# Designing a minibinder against a MaoC family dehydratase domain

The target is a MaoC family dehydratase N-terminal domain-containing protein from Betaproteobacteria; the sequence used may be a single domain of it.

Target sequence: MRRDRKVQTLLKASLVAHGIKLDELAHALGDTPTAHDTARLGLFFGPTVVGYRNFVEAIELDLERALLGGHEMSWAWPFTPDEPVQAEMTMVDHQDKNGMEIGVFEARFTTPAGEPIQTQRTTFIERTARTGASPTE

The site combines an exposed strand, whose backbone can pair with a binder strand, and a neighbouring surface of helices and loops. The binder has 79 residues.

Starting design: HERYVIRLRVDPELDENGNQRAEIEAESLDTGERETERVTVSARDLMREFLQGPDARDLPPTQARRVRHRLLRRLIRRQ

Computed backbone of the complex, before any changes:
């Protein structure tokens, strides 16, 4: 895991919260009012908005030793159908302890004007021991 | 609308079956009320969801699952 990039922008993406994708997600969730509200919050996952390979390369994550350590979402607004969205990810914390390397990555989703929409934080852990078969590919 | 934080906390230790214990929490920033759900899930499935879940943009979603305080349950069903 790459620690020398703390507080640096690792990835940027321009996205669209496509209404058709929101509708597909809501339908699959049961097409209830709760499912529609939920789809407008959960359309994107921050670390992989540009594809998981780009994320793995950017942080040099060793997939044979990697575990998920946590994920946090907070939002100002649900995504609006067909809105343009800017996504930016940074490493906001890095620690070595007890033979584990721990990285915390923040994805900020904003309007093109920079107004906040949603923030996600994801924690990845690299252990000294392998986790078995890699989840890549 | 009500403001929330959704948190997933994952125990970094694996059990004998390669599973992690996890806790899903939803907290209202407006009321301070919290709801918590505990799950046990394969570490491989957690990593697959977080590395390949957004790749649903590259693959047709067969069914989307519930968002964050239930998102990780989607992984259990992909085995």
């Amino acid at each position: 895991m790459r620690r020398d990039r703390k507080v640096q922008t690792l990835l940027k993406a321009s996205l669209v919260a496509h209404g058709i994708k929101l509708d597909e997600l809501a339908h699959a969730l049961g097409d209830t009012p709760t499912a529609h509200d939920t789809a407008r919050l959960g359309l994107f996952f921050g670390p992989t908005v540009v594809g998981y390979r780009n994320f793995v390369e950017a942080i040099e994550l060793d997939l044979e030793r990697a575990l998920l350590g946590g994920h946090e979402m907070s939002w100002a607004w649900p995504f609006t159908p067909d809105e343009p969205v800017q996504a930016e990810m940074t490493m906001v914390d890095h620690q070595d302890k007890n033979g584990m390397e721990i990285g915390v990555f923040e994805a900020r989703f904003t309007t093109p004007a920079g107004e906040p929409i949603q923030t996600q934080r994801t924690t990845f852990i690299e252990r000294t021991a392998r986790t078995g078969a890699s989840p890549t590919e | 609308h009500e403001r929330y934080v959704i948190r997933l906390r994952v125990d970094p230790e694996l059990d004998e079956n390669g599973n992690q214990r996890a806790e899903i929490e939803a907290e209202s920033l407006d009321t301070g009320e919290r709801e918590t759900e505990r799950v046990t899930v394969s570490a491989r499935d957690l990593m697959r969801e977080f590395l390949q879940g957004p790749d649903a943009r590259d693959l047709p979603p067969t069914q989307a699952r519930r968002v964050r305080h239930r998102l990780l349950r989607r992984l259990i069903r992909r085995q």

All structures and outcomes here are computed by a predictive model, not measured. Each step makes substitutions in the current lead, initially the starting design, and is compared with that lead.

## The paired strand and the first helix

Step 1 is R7->L + V10->K + R68->K. Binder R7 forms a salt bridge with target E72, V10 lies against target L68 and hydrogen-bonds to the G69 backbone, and R68 rests on target F45. In this variant, predicted recognition of the target is far poorer. No reliable pose emerges. Losing a charge pair and placing lysine at a nonpolar contact could both contribute.

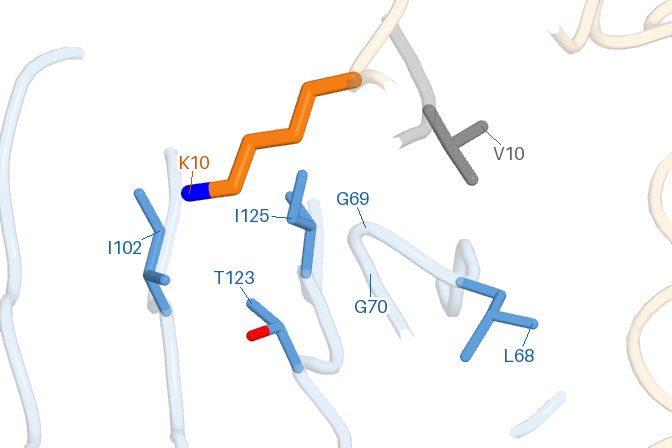
V10->K beside target L68, G69 and I125, with the old side chain gray, the new one orange and target residues blue. Throughout, dashed lines are the polar contacts of just the one model drawn; only those that persist from model to model count as bonds in the text.

Step 2 is L8->N + E49->F + R68->F. Binder L8 pairs with target H71, while E49 and R68 touch target F45. The model estimates essentially unchanged binding, and the lead stands. N8 keeps the backbone hydrogen bond, which needs no particular side chain. F49 finds no steady partner, and F68 meets target L43.

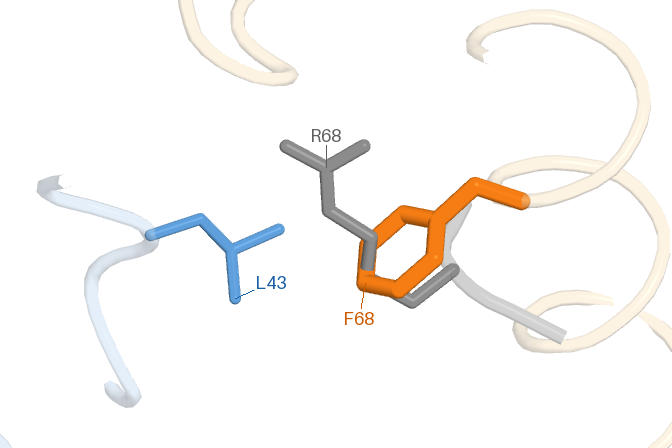
R68->F near target L43, with the old binder laid onto the new pose.

Step 3 is M47->L alone. The methionine, in the binder's first helix, contacts target A66, L67, L68, F124 and P135. The change is predicted to help and is carried forward. Leucine keeps target A66, F124 and P135 but gains no partner, so the contacts do not explain the improvement. A less flexible side chain may settle into this hydrophobic patch more cheaply.

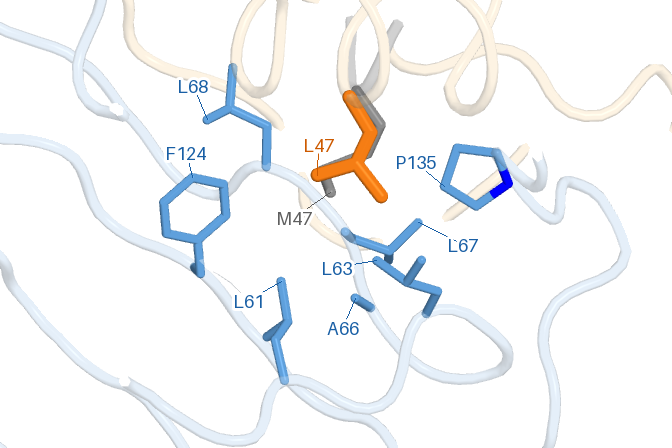
M47->L among target A66, L67, L68, F124 and P135.

Step 4 is V5->I + P12->F + L47->G. Binder V5 touches target E72, P12 grazes target L67, M100, I125 and R127, and L47 occupies the patch just described. Predicted recognition is much poorer. I5 keeps its partner and F12 reaches target I102 and I125, but G47 holds nothing. Glycine empties the patch and tends to destabilize helices, making it the likeliest cause.

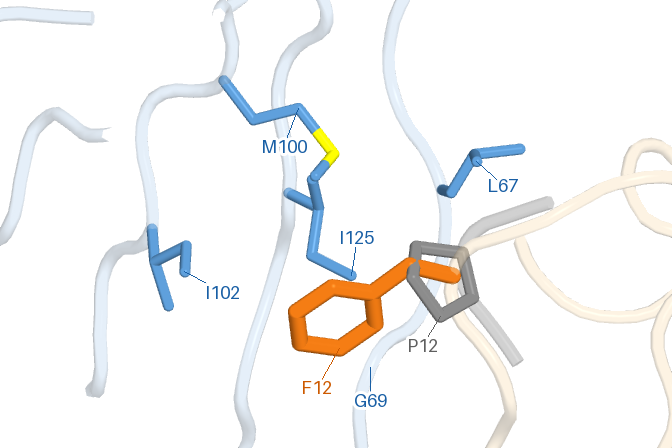
P12->F near target L67, M100, I102 and I125.

## The helices and their connecting loop

Step 5 is P54->I + L59->R + R65->A, at binder positions with no steady target contact. The model estimates stronger binding, and this variant becomes the current lead. I54 lies against target L25, A65 brushes target L29 and L43, and R59 stays free. Binder P61 also gains target A28 and L29. The loop seems to recruit a further hydrophobic surface, though no single substitution can be credited.

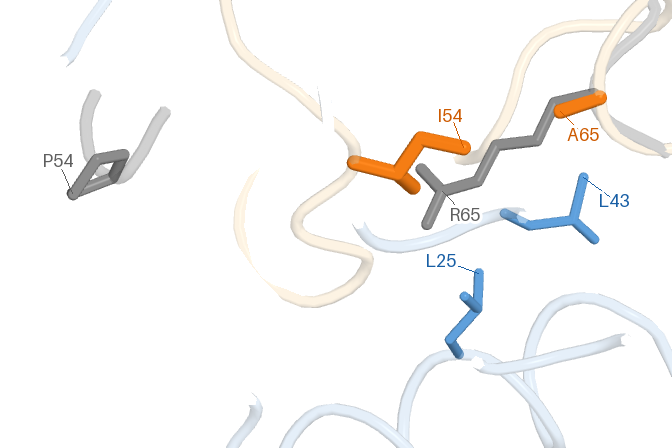
P54->I and R65->A near target L25 and L43, with the old binder superposed on the new pose.

Step 6 is F50->W + R66->A + I76->Q. Binder F50 contacts target P47, L68 and H71, R66 hydrogen-bonds to the backbone of target A28, and I76 grazes target D37 and A39. The changes are predicted to hurt greatly. W50 gains target F45 and a hydrogen bond to H71, but A66 loses its bond and Q76 makes only light contact. The lost bond or the bulkier ring may outweigh the gains.

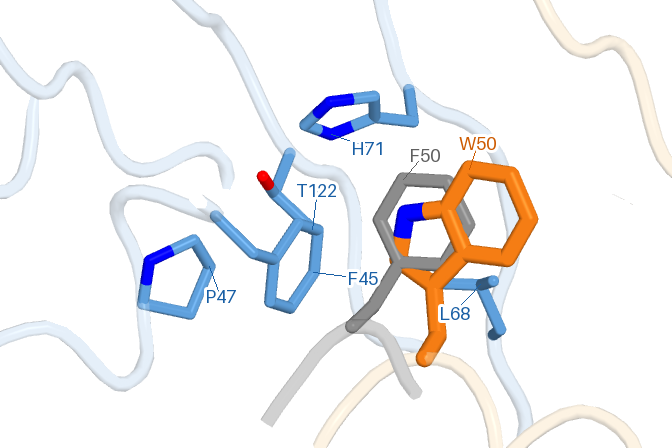
F50->W among target F45, P47, L68 and H71.

Step 7 is L46->W + L51->F + R57->N. Binder L46 touches target L68, L51 nestles against target Y52, F55 and F124, and R57 lies along target E24. Predicted recognition is poorer. W46 keeps its partner and N57 hydrogen-bonds to target E24, but F51 trades its aromatic neighbours for target P47. The ring probably fits badly where leucine sat.

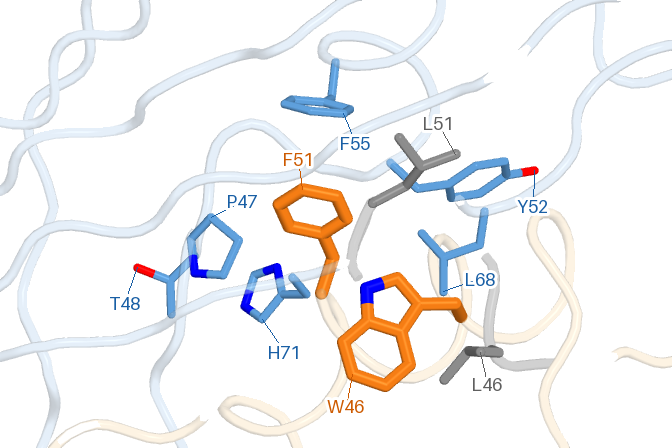
L51->F and L46->W near target P47, Y52, F55 and L68, with the old binder overlaid on the new pose.

Step 8 is F50->H alone, replacing the ring that contacts target P47, L68 and H71. The model estimates diminished binding. The pose shifts, H50 only skims target F44 and F45, and binder L51 loses target Y52 and F55. In this background, the more polar ring apparently fails to hold the helix in place.

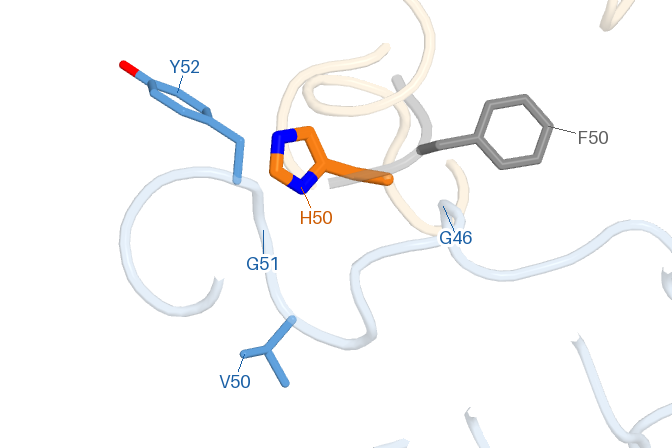
F50->H with target G46, V50, G51 and Y52, the old binder laid onto the new pose.

Step 9 is G18->D + F50->H + A65->T. Binder G18 has no steady contact, F50 sits as before, and A65 brushes target L29 and L43. The combination is predicted to help and becomes the current lead. H50 now lies against target F45, L68 and H71; binder I54 gains target F45, and R57 forms a salt bridge with target E24. Neither D18 nor T65 has a steady partner, so they may act through the binder's shape. The same histidine can evidently fare differently in different company.

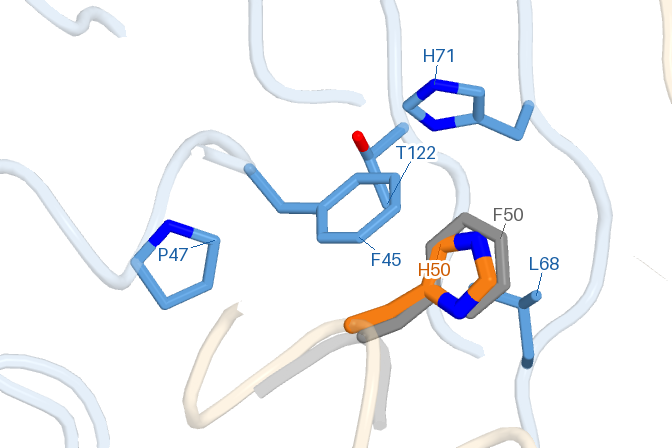
F50->H among target F45, P47, L68 and H71.

## Contacts around the target's L67 and L68

Step 10 is L14->A, shortening a binder loop residue that rests on target L67. Predicted recognition is poorer. Alanine still touches that leucine, but elsewhere binder L51 loses target P47 and A56 loses target E24. The larger side chain probably buries more surface and steadies the pose.

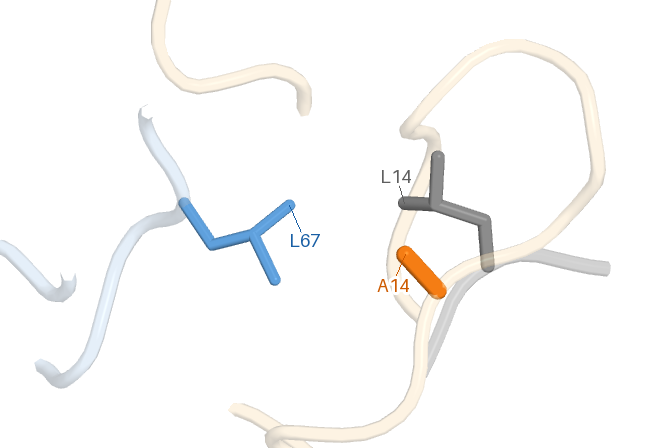
L14->A beside target L67.

Step 11 is L46->F + R57->K + R73->G. Binder L46 touches target L68, R57 pairs with target E24, and R73 grazes target D31 and D37. The model estimates greatly diminished binding. F46 adds target H71 and T122, but the pose shifts, K57 forms no salt bridge, and G73 only skims target T34 and T38. The larger ring may displace the binder, while glycine may loosen its second helix.

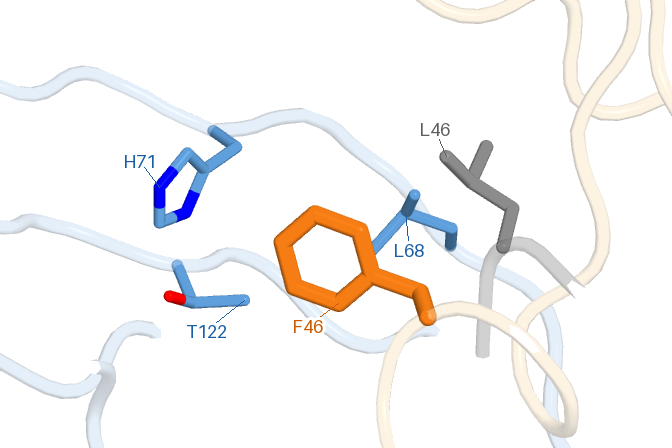
L46->F near target L68, H71 and T122.

## The helix end and the target's loop

Step 12 is E49->T + L51->I + G53->M. Binder E49 brushes target F45, L51 contacts target P47, Y52, F55 and F124, and G53 skims target L43, F45 and T48. The changes are predicted to hurt severely. In a shifted pose, T49 has no steady partner, I51 merely grazes target G42 and L43, and M53 grazes target K21. Isoleucine's branching near the backbone may suit the helix poorly, and methionine may crowd the turn.

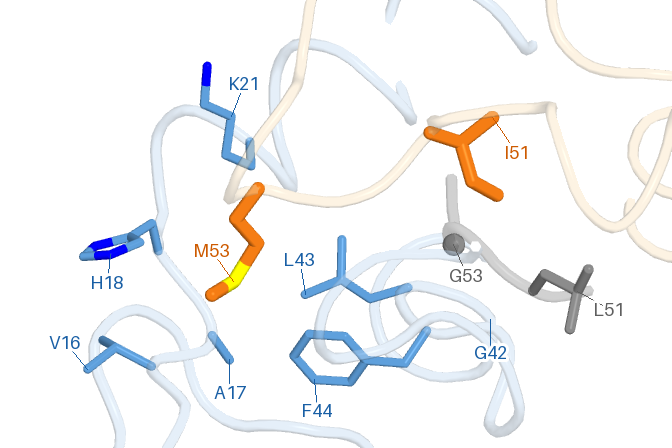
L51->I and G53->M near target K21, G42 and L43, with the old binder superposed on the new pose.

Step 13 is I24->V + Q52->G + R68->A. Binder I24 has no steady contact, Q52 touches target Y52, and R68 lies across target L41 and F45. Predicted recognition is poorer. V24 stays free, G52 barely reaches target T48, and A68 loses both partners. Binder I54 also loses its backbone bond to target L43. Trimming the long side chains probably removes support for the loop.

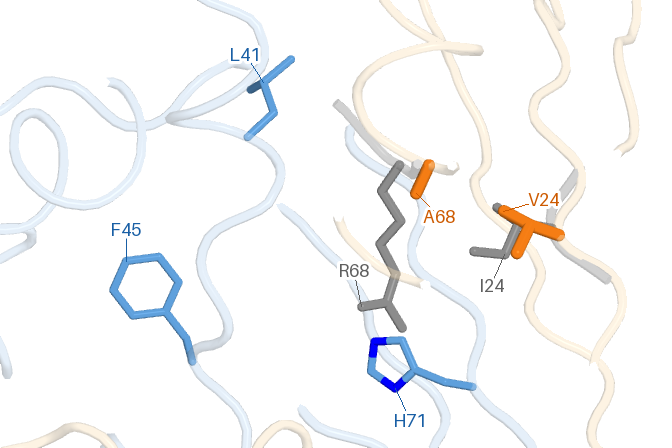
R68->A and I24->V, with target L41, F45 and H71.

Step 14 is E13->N + L14->H + I54->K. Binder E13 grazes target R127, L14 rests on target L67, and I54 contacts target L25, L43 and F45. The model estimates diminished binding. N13 has no steady partner and H14 keeps target L67, while K54 only skims target K21 in a shifted pose. A charged side chain is probably a poor match for isoleucine's oily patch.

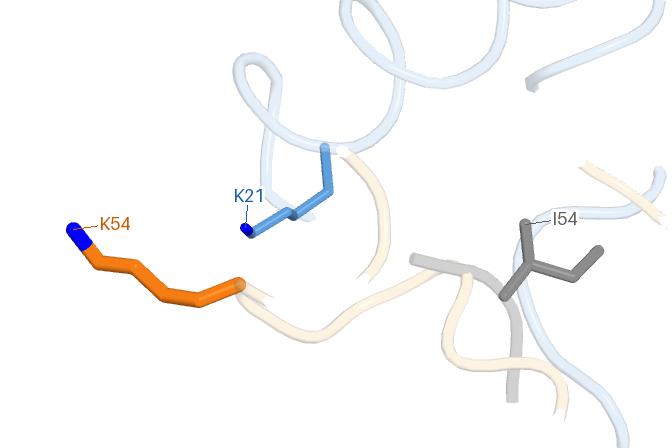
I54->K near target K21, with the old binder overlaid on the new pose.

## Both faces of the interface

Step 15 is H1->W + Y4->I + L51->Y. Binder H1 touches target A76 and W77, Y4 pairs with target W75, and L51 sits in its aromatic cluster. The changes are predicted to hurt greatly. W1 spreads onto target R40, W75 and P78, but I4 loses the backbone bond and the pose shifts, with Y51 at target L25 and L43. As in steps 7 and 12, the replacement at 51 leaves the cluster, suggesting that leucine's shape matters.

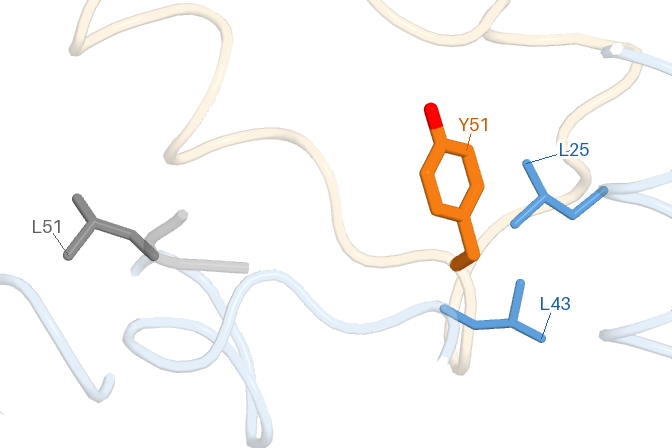
L51->Y near target L25 and L43, with the old binder laid onto the new pose.

Step 16 is I6->T + H50->I + R68->A. Binder I6 pairs with target M73 and touches W75, H50 contacts target F45, L68 and H71, and R68 covers target L41 and F45. Predicted recognition is poorer. T6 keeps its contacts, I50 exchanges target F45 for F124, and A68 has no steady partner. Uncovering target F45 from two sides is a plausible cause.

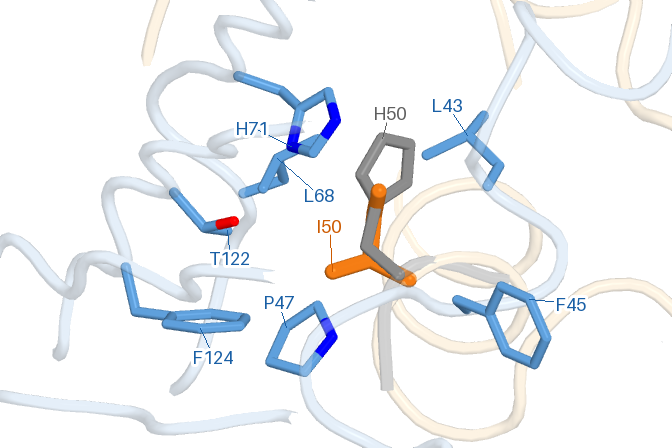
H50->I among target F45, L68, H71 and F124.

Step 17 is L46->M alone, at the binder leucine touching target L68. The model estimates diminished binding. Methionine adds target F45, yet binder L51 loses target P47, I54 loses target L25, and A56 loses target E24. As with tryptophan and phenylalanine here, a longer reach may disturb neighbouring contacts.

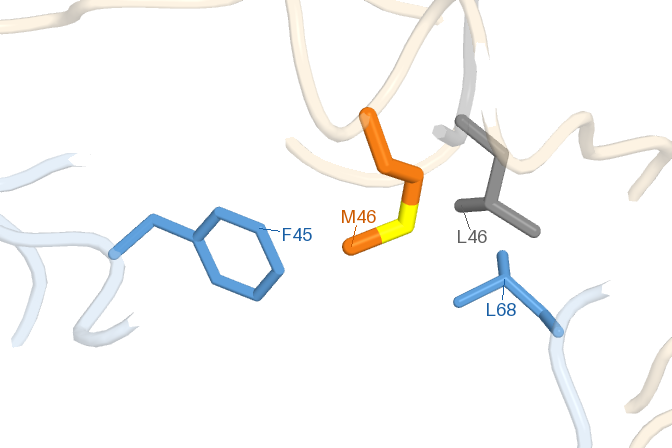
L46->M beside target F45 and L68.

Step 18 is V10->L + P61->K + R77->D. Binder V10 touches target G69, P61 rests on target L25, A28 and L29, and R77 has no steady contact. The changes are predicted to hurt. L10 adds target L68 and D77 stays free, but K61 retains only target L29, and binder I54 loses its backbone bond. Proline's rigid ring probably helps position this loop.

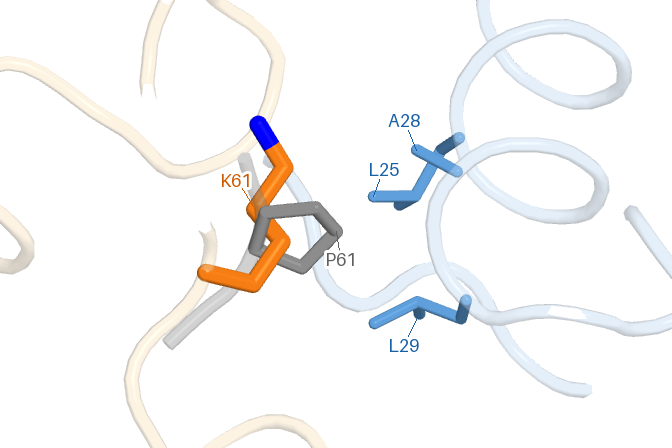
P61->K against target L25, A28 and L29.

Step 19 is Y4->F + E49->S + R57->K. Binder Y4 pairs with target W75, E49 brushes target F45, and R57 forms its salt bridge with target E24. Predicted recognition is poorer. F4 preserves its contacts, S49 grazes target F44, and K57 only skims target K21. As in step 11, lysine fails to reproduce the salt bridge, which may account for some of the loss.

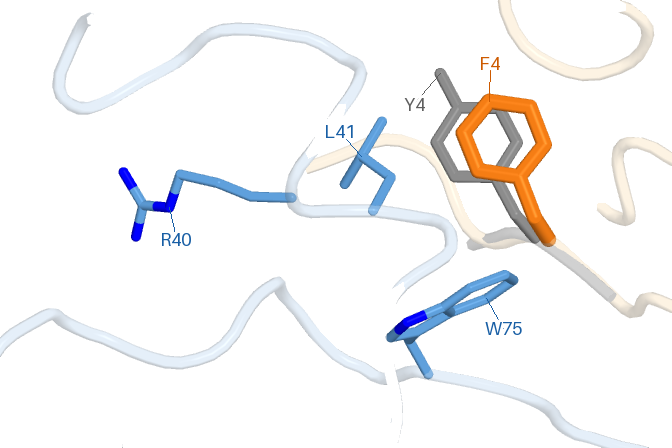
Y4->F near target R40, L41 and W75.

## What the target asks of a binder

The best design is the lead from step 9, with a confidently modelled interface and far better predicted binding than the start. It carries G18->D + M47->L + F50->H + P54->I + L59->R + R65->T.

Final design: HERYVIRLRVDPELDENDNQRAEIEAESLDTGERETERVTVSARDLLREHLQGIDARDRPPTQATRVRHRLLRRLIRRQ

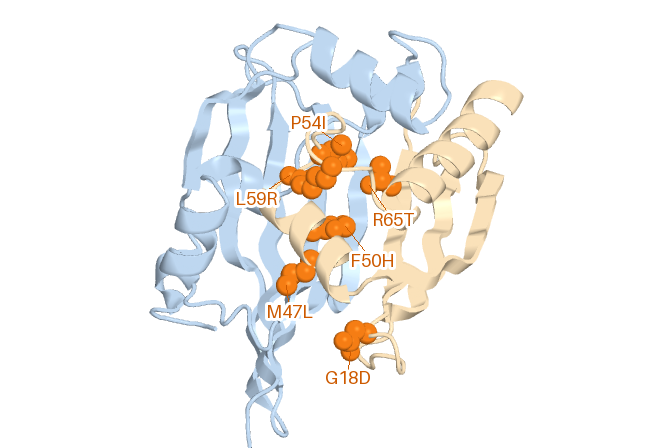
The whole final complex, with the target pale blue, the binder pale orange and side chains that differ from the start as orange spheres.

The predictions favor a binder strand whose positions 4, 6 and 8 pair with the backbone of target W75, M73 and H71, with R7 meeting target E72 and L14 covering target L67. On the first helix they favor leucines: 46 against target L68, 47 against target A66 and F124, and 51 among target Y52, F55 and F124. Position 50 takes a modest ring near target L68 and H71, with histidine favored only alongside D18 and T65.

Further along, the favored design places hydrophobic I54 and rigid P61 on the surface around target L25, R57 against target E24, R66 at the backbone of target A28, and a long side chain at 68 over target L41 and F45.

The predictions argue against shortening L14 or replacing L46 with methionine. Less certainly, since these came in groups, they disfavor glycine in the helices, aromatics at 46 or 51, isoleucine at 51, lysine at 10, 54, 57 or 61, and alanine at 66 or 68. Above all, they favor side chains that preserve the whole pose over those that add a local contact at their neighbours' expense.